An arginine on a loop of the target, a DUF5606 domain-containing protein from Bacteroidota, was the most distinctive residue of this site. Three side chains of the starting design, a 69-residue minibinder, gathered around it.

Target sequence: MELLKEVAHISGKGGLFRIIKPTRSGVIVESLDEAKGRSVVGANSRVSILKEISVYTDSKEGATALADVLSAIHEKYGKPLEINPKTASETAVAGFFAEIVPDYDRDRVYLSDMKKIITWYNTLISHLPEIFEKKAEEAEPLRGPETGESESAAGRETGDQEIEEK

Starting binder: NLYGRRKMYELIAYMIYEGRKNGKSTELQFEEKSQAWFLFIDDEVFEFYYNPDDDEYYIYYEGKNYLIQ

Predicted complex (target, then binder):
């Protein structure tokens, strides 16, 4: 799930965002919803890249990547989840999570974390479903550079106004 | 300096006019923490800011800073 490195949760803002490009002192983000609103997020904002998030487990590694959890959900269901984290019983949410991550750390993974992951999965499958696509790892590894033998040789005439770079 | 600030606003207005004339979407946002204007033209972003160290106005675009004159 390479695209998950471009997906962020921002403290104080609801939902998920895609990181688009840097600014002088922060980043431009786009919301993963119908509005697709763009905004500036400063360097002092708490931004959590989903690719870097892990879920505590009782395994020797002590954790599993959120990316692997999201992939496991998609592999099993392949569509938006029917469980509603806002109305489902605590037993239903925990049971669902135990089915996906049987060895999750019962002392450190809270119900709110489980609900957040369910919500995030539903956001991703709805607004960035390509993140779950299987990639062929053998896809043309010897692709020659396609620089385009641009017949656009010389000749530039774009700058009728000069802006000095500093 | 008030002259440089006026030039910055005139450039922003011109770029919006040119963008719309060419059928592009335009949006202008002010970001309080950085005290900078962000002009979105289609997929392009131009950050306009004041540098108190030299009392000048700049555009940050694609990793480079350009003095507004």
């Amino acid at each position: 799930m390479e695209l998950l490195k471009e997906v962020a949760h921002i403290s104080g803002k609801g939902g998920l965002f895609r990181i688009i490009k840097p600014t002088r002192s922060g980043v431009i983000v786009e919301s993963l919803d119908e509005a697709k609103g763009r905004s500036v997020v400063g360097a002092n904002s708490r931004v959590s890249i989903l690719k870097e998030i892990s879920v505590y487990t009782d395994s020797k590694e002590g954790a599993t990547a959120l990316a692997d959890v999201l992939s496991a959900i998609h592999e099993k269901y392949g569509k938006p989840l029917e469980i509603n984290p806002k109305t489902a019983s605590e037993t239903a949410v925990a049971g669902f999570f135990a089915e996906i991550v049987p060895d999750y750390d019962r002392d450190r993974v809270y119900l709110s974390d489980m609900k957040k992951i369910i919500t995030w999965y539903n956001t991703l499958i709805s607004h960035l479903p390509e993140i779950f696509e299987k990639k062929a790892e053998e896809a043309e590894p010897l692709r020659g550079p396609e620089t385009g033998e641009s017949e656009s040789a010389a000749g530039r005439e774009t700058g009728d106004q000069e802006i000095e770079e500093k | 300096n008030l002259y440089g600030r006026r030039k910055m606003y005139e450039l922003i207005a011109y770029m919006i006019y040119e963008g719309r004339k060419n059928g592009k979407s335009t949006e202008l946002q002010f970001e309080e923490k950085s005290q900078a204007w962000f002009l979105f033209i289609d997929d392009e972003v131009f950050e306009f800011y004041y540098n108190p160290d030299d009392d000048e106005y700049y555009i940050y675009y694609e990793g480079k800073n350009y003095l507004i004159q």

All structures and effects on binding here were computed, not measured, and reflect how a structure prediction model judged the interface.

That arginine, Arg24, met the binder's Glu47, Tyr49 and Tyr60. The binder's Phe38 and Phe40 covered target Thr23, Ile28, Arg38 and Val40, while its Gln29, Asp42 and Asp43 supplied hydrogen bonds. Each variant was made from the best design so far, called the parent, and compared with it.

## Variant 1: S34N

With S34N included, the binder was predicted to underperform the parent. Ser34, in a binder loop, had grazed target Arg24 and Ser25. Asparagine may have been too bulky there, but the variant gave no reliable pose in which to check.

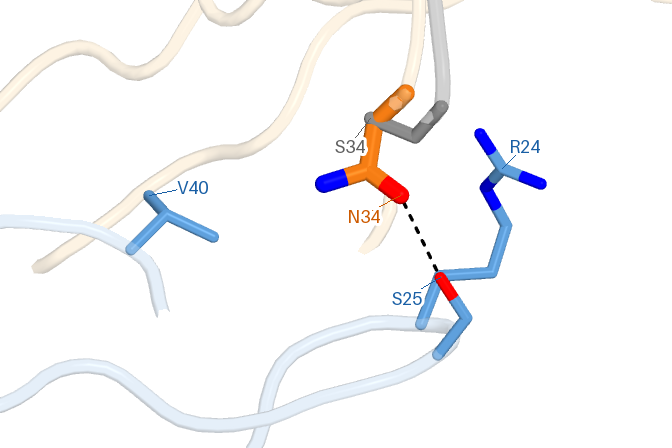
S34N near target Arg24, Ser25 and Val40, with the old side chain gray, the new one orange and target residues blue. Each close-up shows one of several predicted models, with close polar atoms joined by dashes; the text goes by what most predictions agree on, which may be fewer bonds.

## Variant 2: N65E

When N65E went into the binder, predicted affinity fell. Asn65, on the binder's fifth strand, had only brushed target Arg24. An acid near an arginine sounds attractive, but the complex could no longer be modelled with confidence, and the cause was unclear.

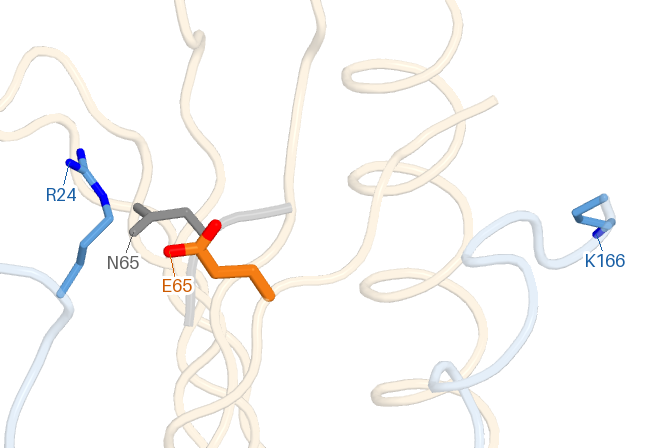
N65E with target Arg24 and Lys166.

## Variant 3: L2N, E62Y, L67K

The variant carrying L2N, E62Y and L67K looked like a step backward in the prediction. The binder's helical Leu2 and loop residue Glu62 had lacked steady target contacts, and its fifth-strand Leu67 had scarcely reached target Ile163. No dependable pose emerged. Losing two leucines might have disturbed the binder's own packing.

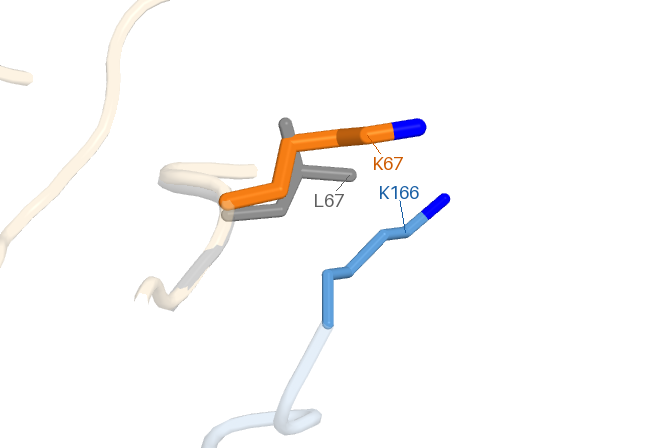
L67K laid onto the parent's pose, with target Lys166.

## Variant 4: A13F, E44D, N65D

Scoring A13F, E44D and N65D together suggested poorer binding. Neither Ala13 in the binder's helix nor Glu44 on its third strand had steadily touched the target, and its Asn65 lay at the fringe of target Arg24. The new pose was uncertain, leaving the loss unexplained. The starting design remained the parent.

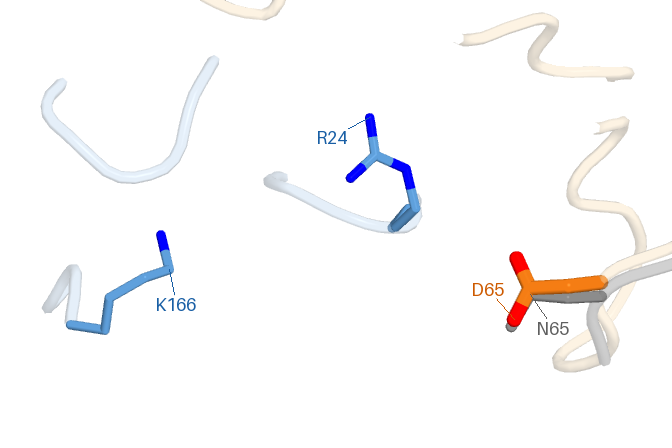
N65D with target Arg24 and Lys166.

## Variant 5: Y60W

For Y60W, the direction of predicted binding was upward. Tyr60, on the binder's fourth strand, had rested against target Thr23 and Arg24. Tryptophan kept both contacts and added Pro22 as the pose shifted. Proline rings often sit well against aromatic faces, and the broader indole probably covered this stretch more fully. This variant became the parent.

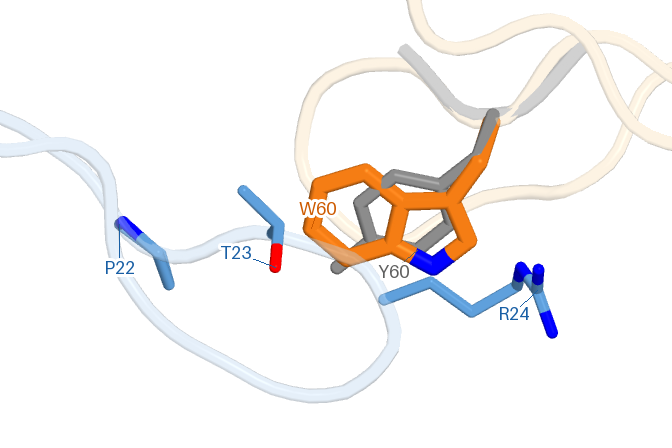
Y60W with target Pro22, Thr23 and Arg24.

## Variant 6: D42E, D43E, E47L

The combination of D42E, D43E and E47L was worth a look, because it severely impaired predicted binding. The binder's loop residues Asp42 and Asp43 had made backbone hydrogen bonds to target Arg38 and Lys21, respectively. Its third-strand Glu47 had held target Arg24 through packing, a salt bridge and a hydrogen bond to the arginine's backbone. Leucine can make neither polar interaction, a plausible cause, though three changes came together and no trustworthy pose resulted.

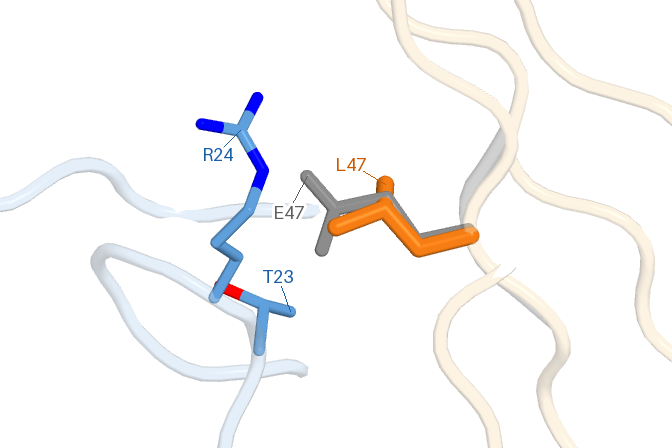
E47L laid onto the parent's pose, with target Thr23 and Arg24.

## Variant 7: E31I, D42N, E47S

As long as E31I, D42N and E47S were included, the binder was expected to fall far short of the parent. Its first-strand Glu31 had leaned on target Val40, and its Asp42 and Glu47 had engaged the two target arginines. The variant could not be placed reliably. Serine, short and uncharged, was probably a poor substitute beside target Arg24, although its effect was not isolated.

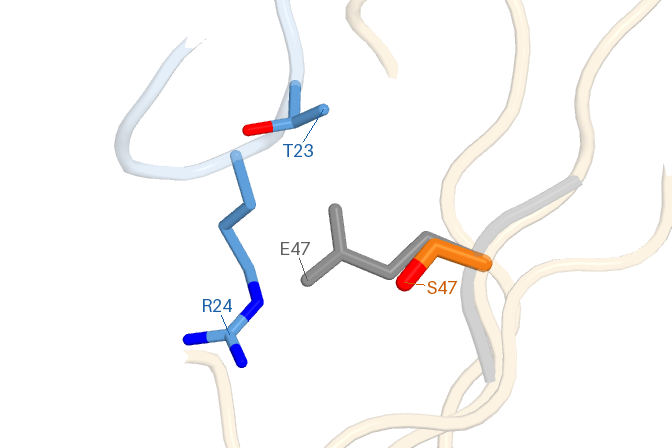
E47S laid onto the parent's pose, with target Thr23 and Arg24.

## Variant 8: E31F, F38M, E44W

When E31F, F38M and E44W were put into the binder, computed affinity dropped. Binder Phe31 reached target Arg38 and Ser39 as well as Val40. On the binder's second strand, Met38 kept target Thr23 but traded Val40 for Ile28. Binder Trp44 lost the glutamate's faint contact with target Lys21.

The pose shifted, giving binder Ser34 a backbone hydrogen bond to target Arg24 but breaking those made by binder Asp42 and Asp43. The new contacts apparently did not repay the losses.

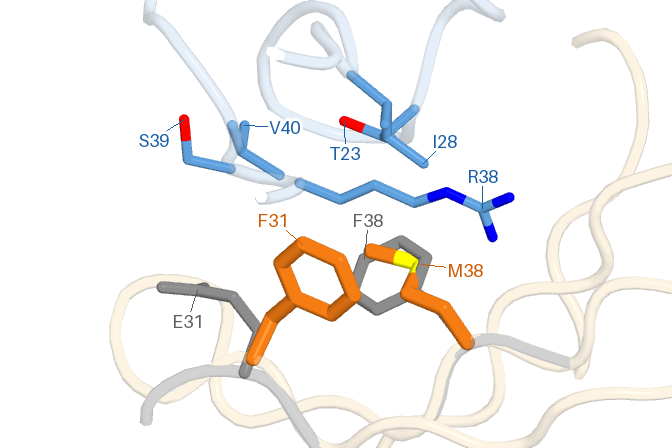
F38M and E31F, with the parent laid onto the new pose, beside target Thr23, Ile28, Arg38, Ser39 and Val40.

## Variant 9: E31D

The E31D variant looked like an improvement in the model. Aspartate at binder position 31 lay against target Val40 just as glutamate had, so the contacts did not explain the gain. A shorter side chain with the same charge may have been easier to accommodate. E31D was carried forward alongside Y60W.

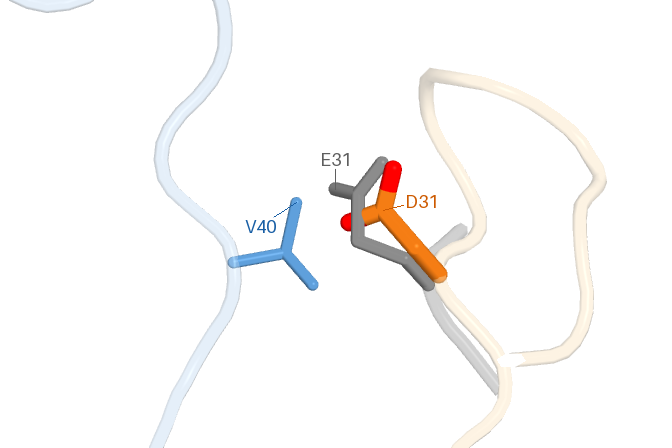
E31D with target Val40.

## Variant 10: V45T, W60Y, K64E

Scoring V45T, W60Y and K64E suggested much poorer binding. Binder Tyr60 kept target Thr23 and Arg24 but gave up Pro22. Thr45, on the binder's third strand, still met target Ile28, though it brought a hydroxyl to a hydrophobic contact. Position 64, on its fifth strand, had no lasting target contact before or after.

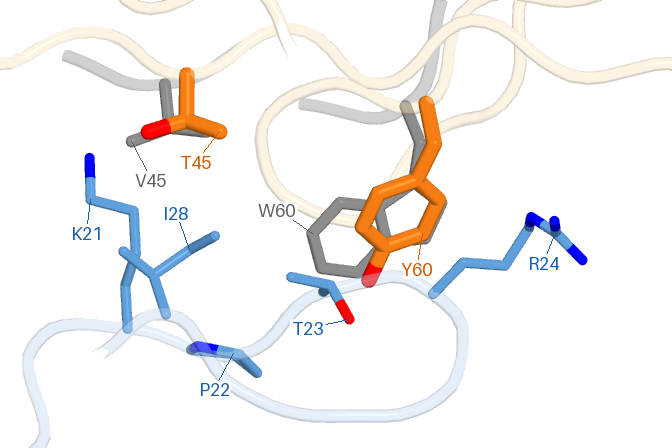
W60Y and V45T with target Lys21, Pro22, Thr23, Arg24 and Ile28.

## Variant 11: W60Y

For W60Y alone, predicted binding moved downward. The pose shifted and the contact with target Pro22 disappeared again, supporting the case for the larger ring. The loss was smaller than in the previous variant, which implied that V45T, K64E or both had added to the damage there.

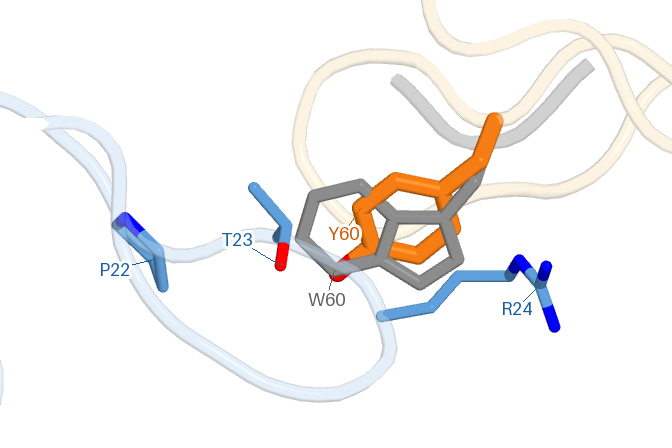
W60Y with target Pro22, Thr23 and Arg24.

## Variant 12: D31V

D31V deserved attention, because it weakened modelled binding. Both side chains touched target Val40, and one might have expected a second valine to suit that hydrophobic neighbor. The contacts offered no explanation. Perhaps aspartate's charge helped on a target surface carrying several basic residues.

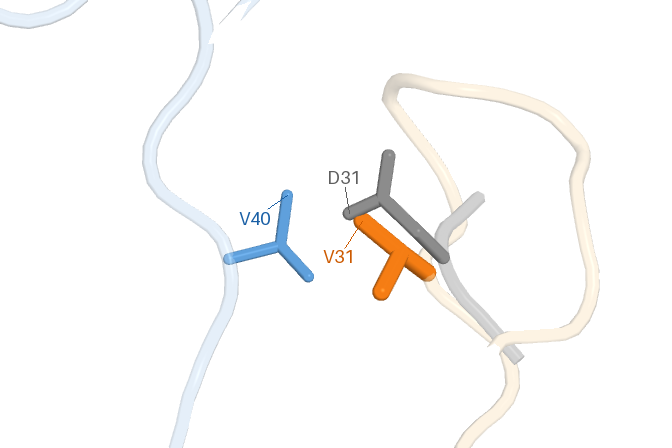
D31V with target Val40.

## Variant 13: W60Q

With W60Q in place, the binder was predicted to trail the parent by a wide margin. Its Trp60 had spanned target Pro22, Thr23 and Arg24, whereas glutamine yielded no convincing pose. Tryptophan, tyrosine and glutamine thus ranked in that order, consistent with a preference for a broad aromatic surface.

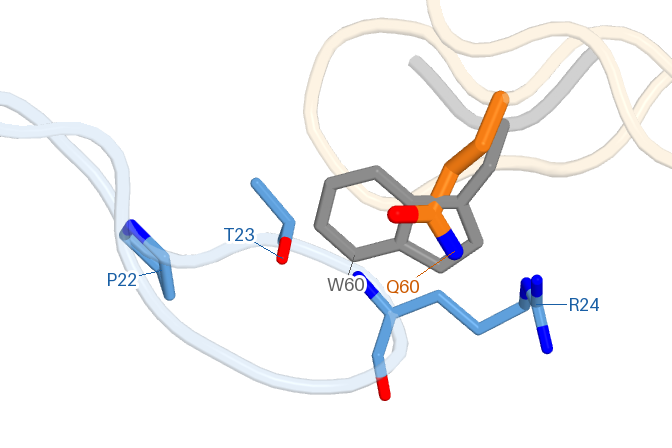
W60Q with target Pro22, Thr23 and Arg24.

## Variant 14: E47Q

When E47Q was introduced, predicted affinity fell sharply. Glutamine has nearly the shape of glutamate and can still form hydrogen bonds, but it cannot replace the salt bridge to target Arg24. The model no longer settled on a pose. This single change pointed to the charge of binder Glu47 as important, which also fitted the variants containing leucine and serine there.

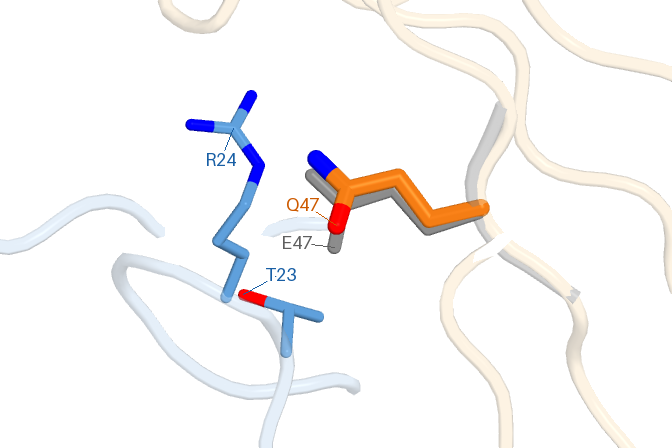
E47Q laid onto the parent's pose, with target Thr23 and Arg24.

## Variant 15: Q29I, W60Y, E62D

The variant with Q29I, W60Y and E62D looked like a long step backward in predicted binding. Gln29, on the binder's first strand, had hydrogen-bonded to the backbone of target Arg38, while isoleucine could only rest against that residue. Binder Tyr60 again missed target Pro22, and position 62 still made no steady contact. The loss exceeded that of W60Y alone, plausibly because of the missing hydrogen bond.

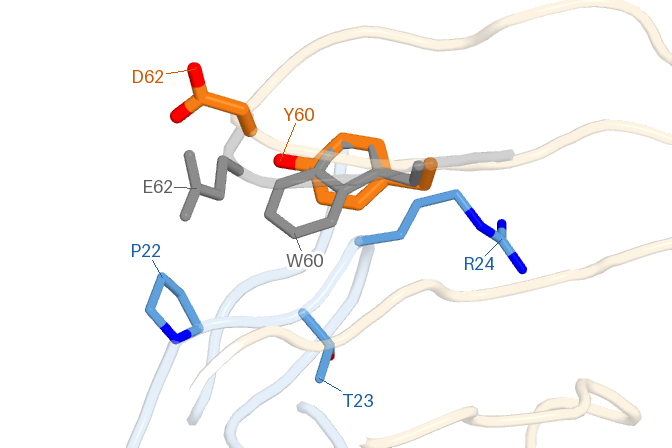
W60Y and E62D with target Pro22, Thr23 and Arg24.

## Variant 16: D42Q

Scoring D42Q suggested essentially unchanged binding. Binder Gln42 preserved the backbone hydrogen bond to target Arg38. A bond made through the main chain need not depend on the side chain, which probably explained the tolerance. The parent kept Asp42.

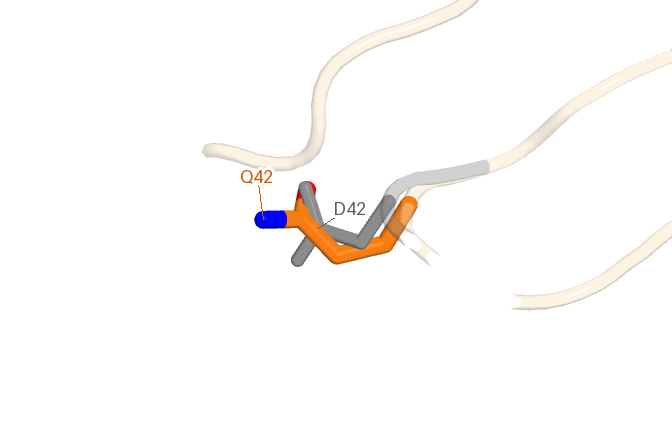
D42Q, with no target residue near enough to be drawn.

## Variant 17: E18L, K33E, E44D

For E18L, K33E and E44D together, predicted binding moved upward. In a binder loop, Lys33 had only skimmed target Ser45. Glu33 instead nestled against target Gly42 and Asn44 and hydrogen-bonded to the backbone of Ala43 and Asn44, a role that suits a carboxylate facing backbone amides.

Leu18 in the binder's helix made no steady target contact, and its Asp44 only grazed target Lys21, both as before. K33E was therefore the likeliest contributor, though it was never tested alone. All three changes were carried forward.

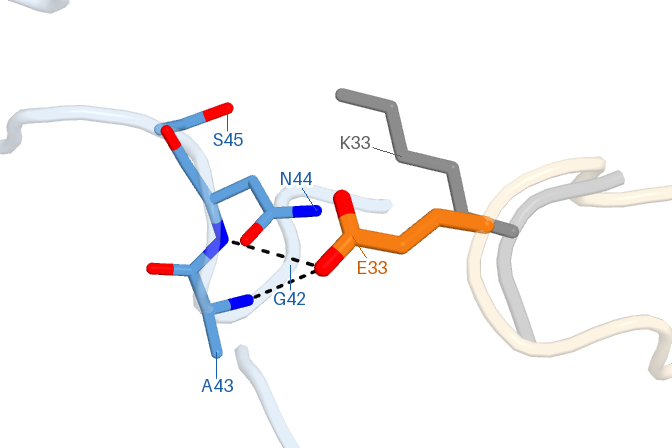
K33E with target Gly42, Ala43, Asn44 and Ser45.

## Variant 18: Q29N, S34Y, D44Q

The set of Q29N, S34Y and D44Q merited a look, because it greatly impaired computed binding. Shortening binder Gln29 may have put the backbone of target Arg38 out of reach, and tyrosine may have crowded the loop where serine had lightly met target Arg24 and Ser25. Binder Asp44 had little contact to lose. Without a credible pose, the blame could not be divided.

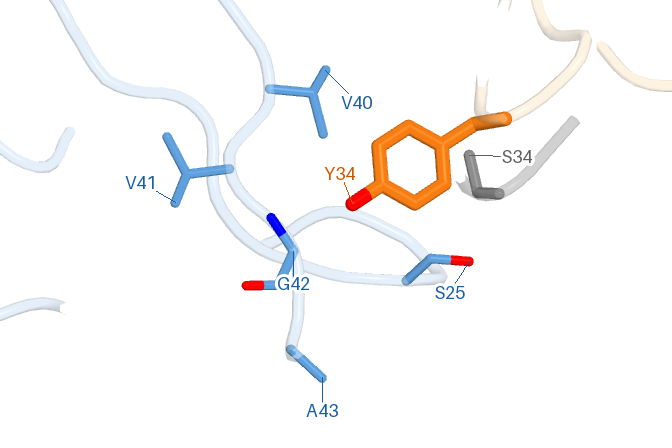
S34Y with target Ser25, Val40, Val41, Gly42 and Ala43.

## The resulting design

Variant 17 was the best overall. It carried E18L, E31D, K33E, E44D and Y60W, had a confidently modelled interface, and was predicted to bind far better than the starting design.

Final binder: NLYGRRKMYELIAYMIYLGRKNGKSTELQFDEESQAWFLFIDDDVFEFYYNPDDDEYYIWYEGKNYLIQ

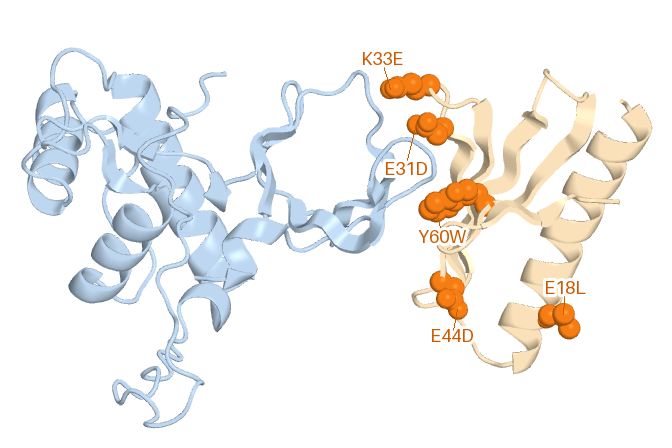
The whole final complex, with the target pale blue, the binder pale orange and the side chains that differ from the start as orange spheres.

## What this target wanted

The predictions favored a negatively charged glutamate at binder position 47 to pair with target Arg24, and tryptophan at 60 to cover target Pro22 through Arg24. They preferred aspartate at binder position 31, beside target Val40, to glutamate or valine. Less directly, through combined changes, they supported binder Gln29 and Glu33 as hydrogen-bonding partners for the target's backbone.

The binder's Phe38, Phe40 and Val45 formed the modelled hydrophobic center around target Ile28, and its Tyr49 flanked target Arg24, though none was varied alone. Its positions 42 and 43 contributed backbone hydrogen bonds, with glutamine tolerated at 42.

The predictions argued against neutralizing binder position 47, shrinking the ring at 60, or introducing S34N or N65E. They also suggested caution with bulky additions at 31, 34 and 44, all of which appeared in poorer variants, and with any extra packing that came at the cost of existing hydrogen bonds.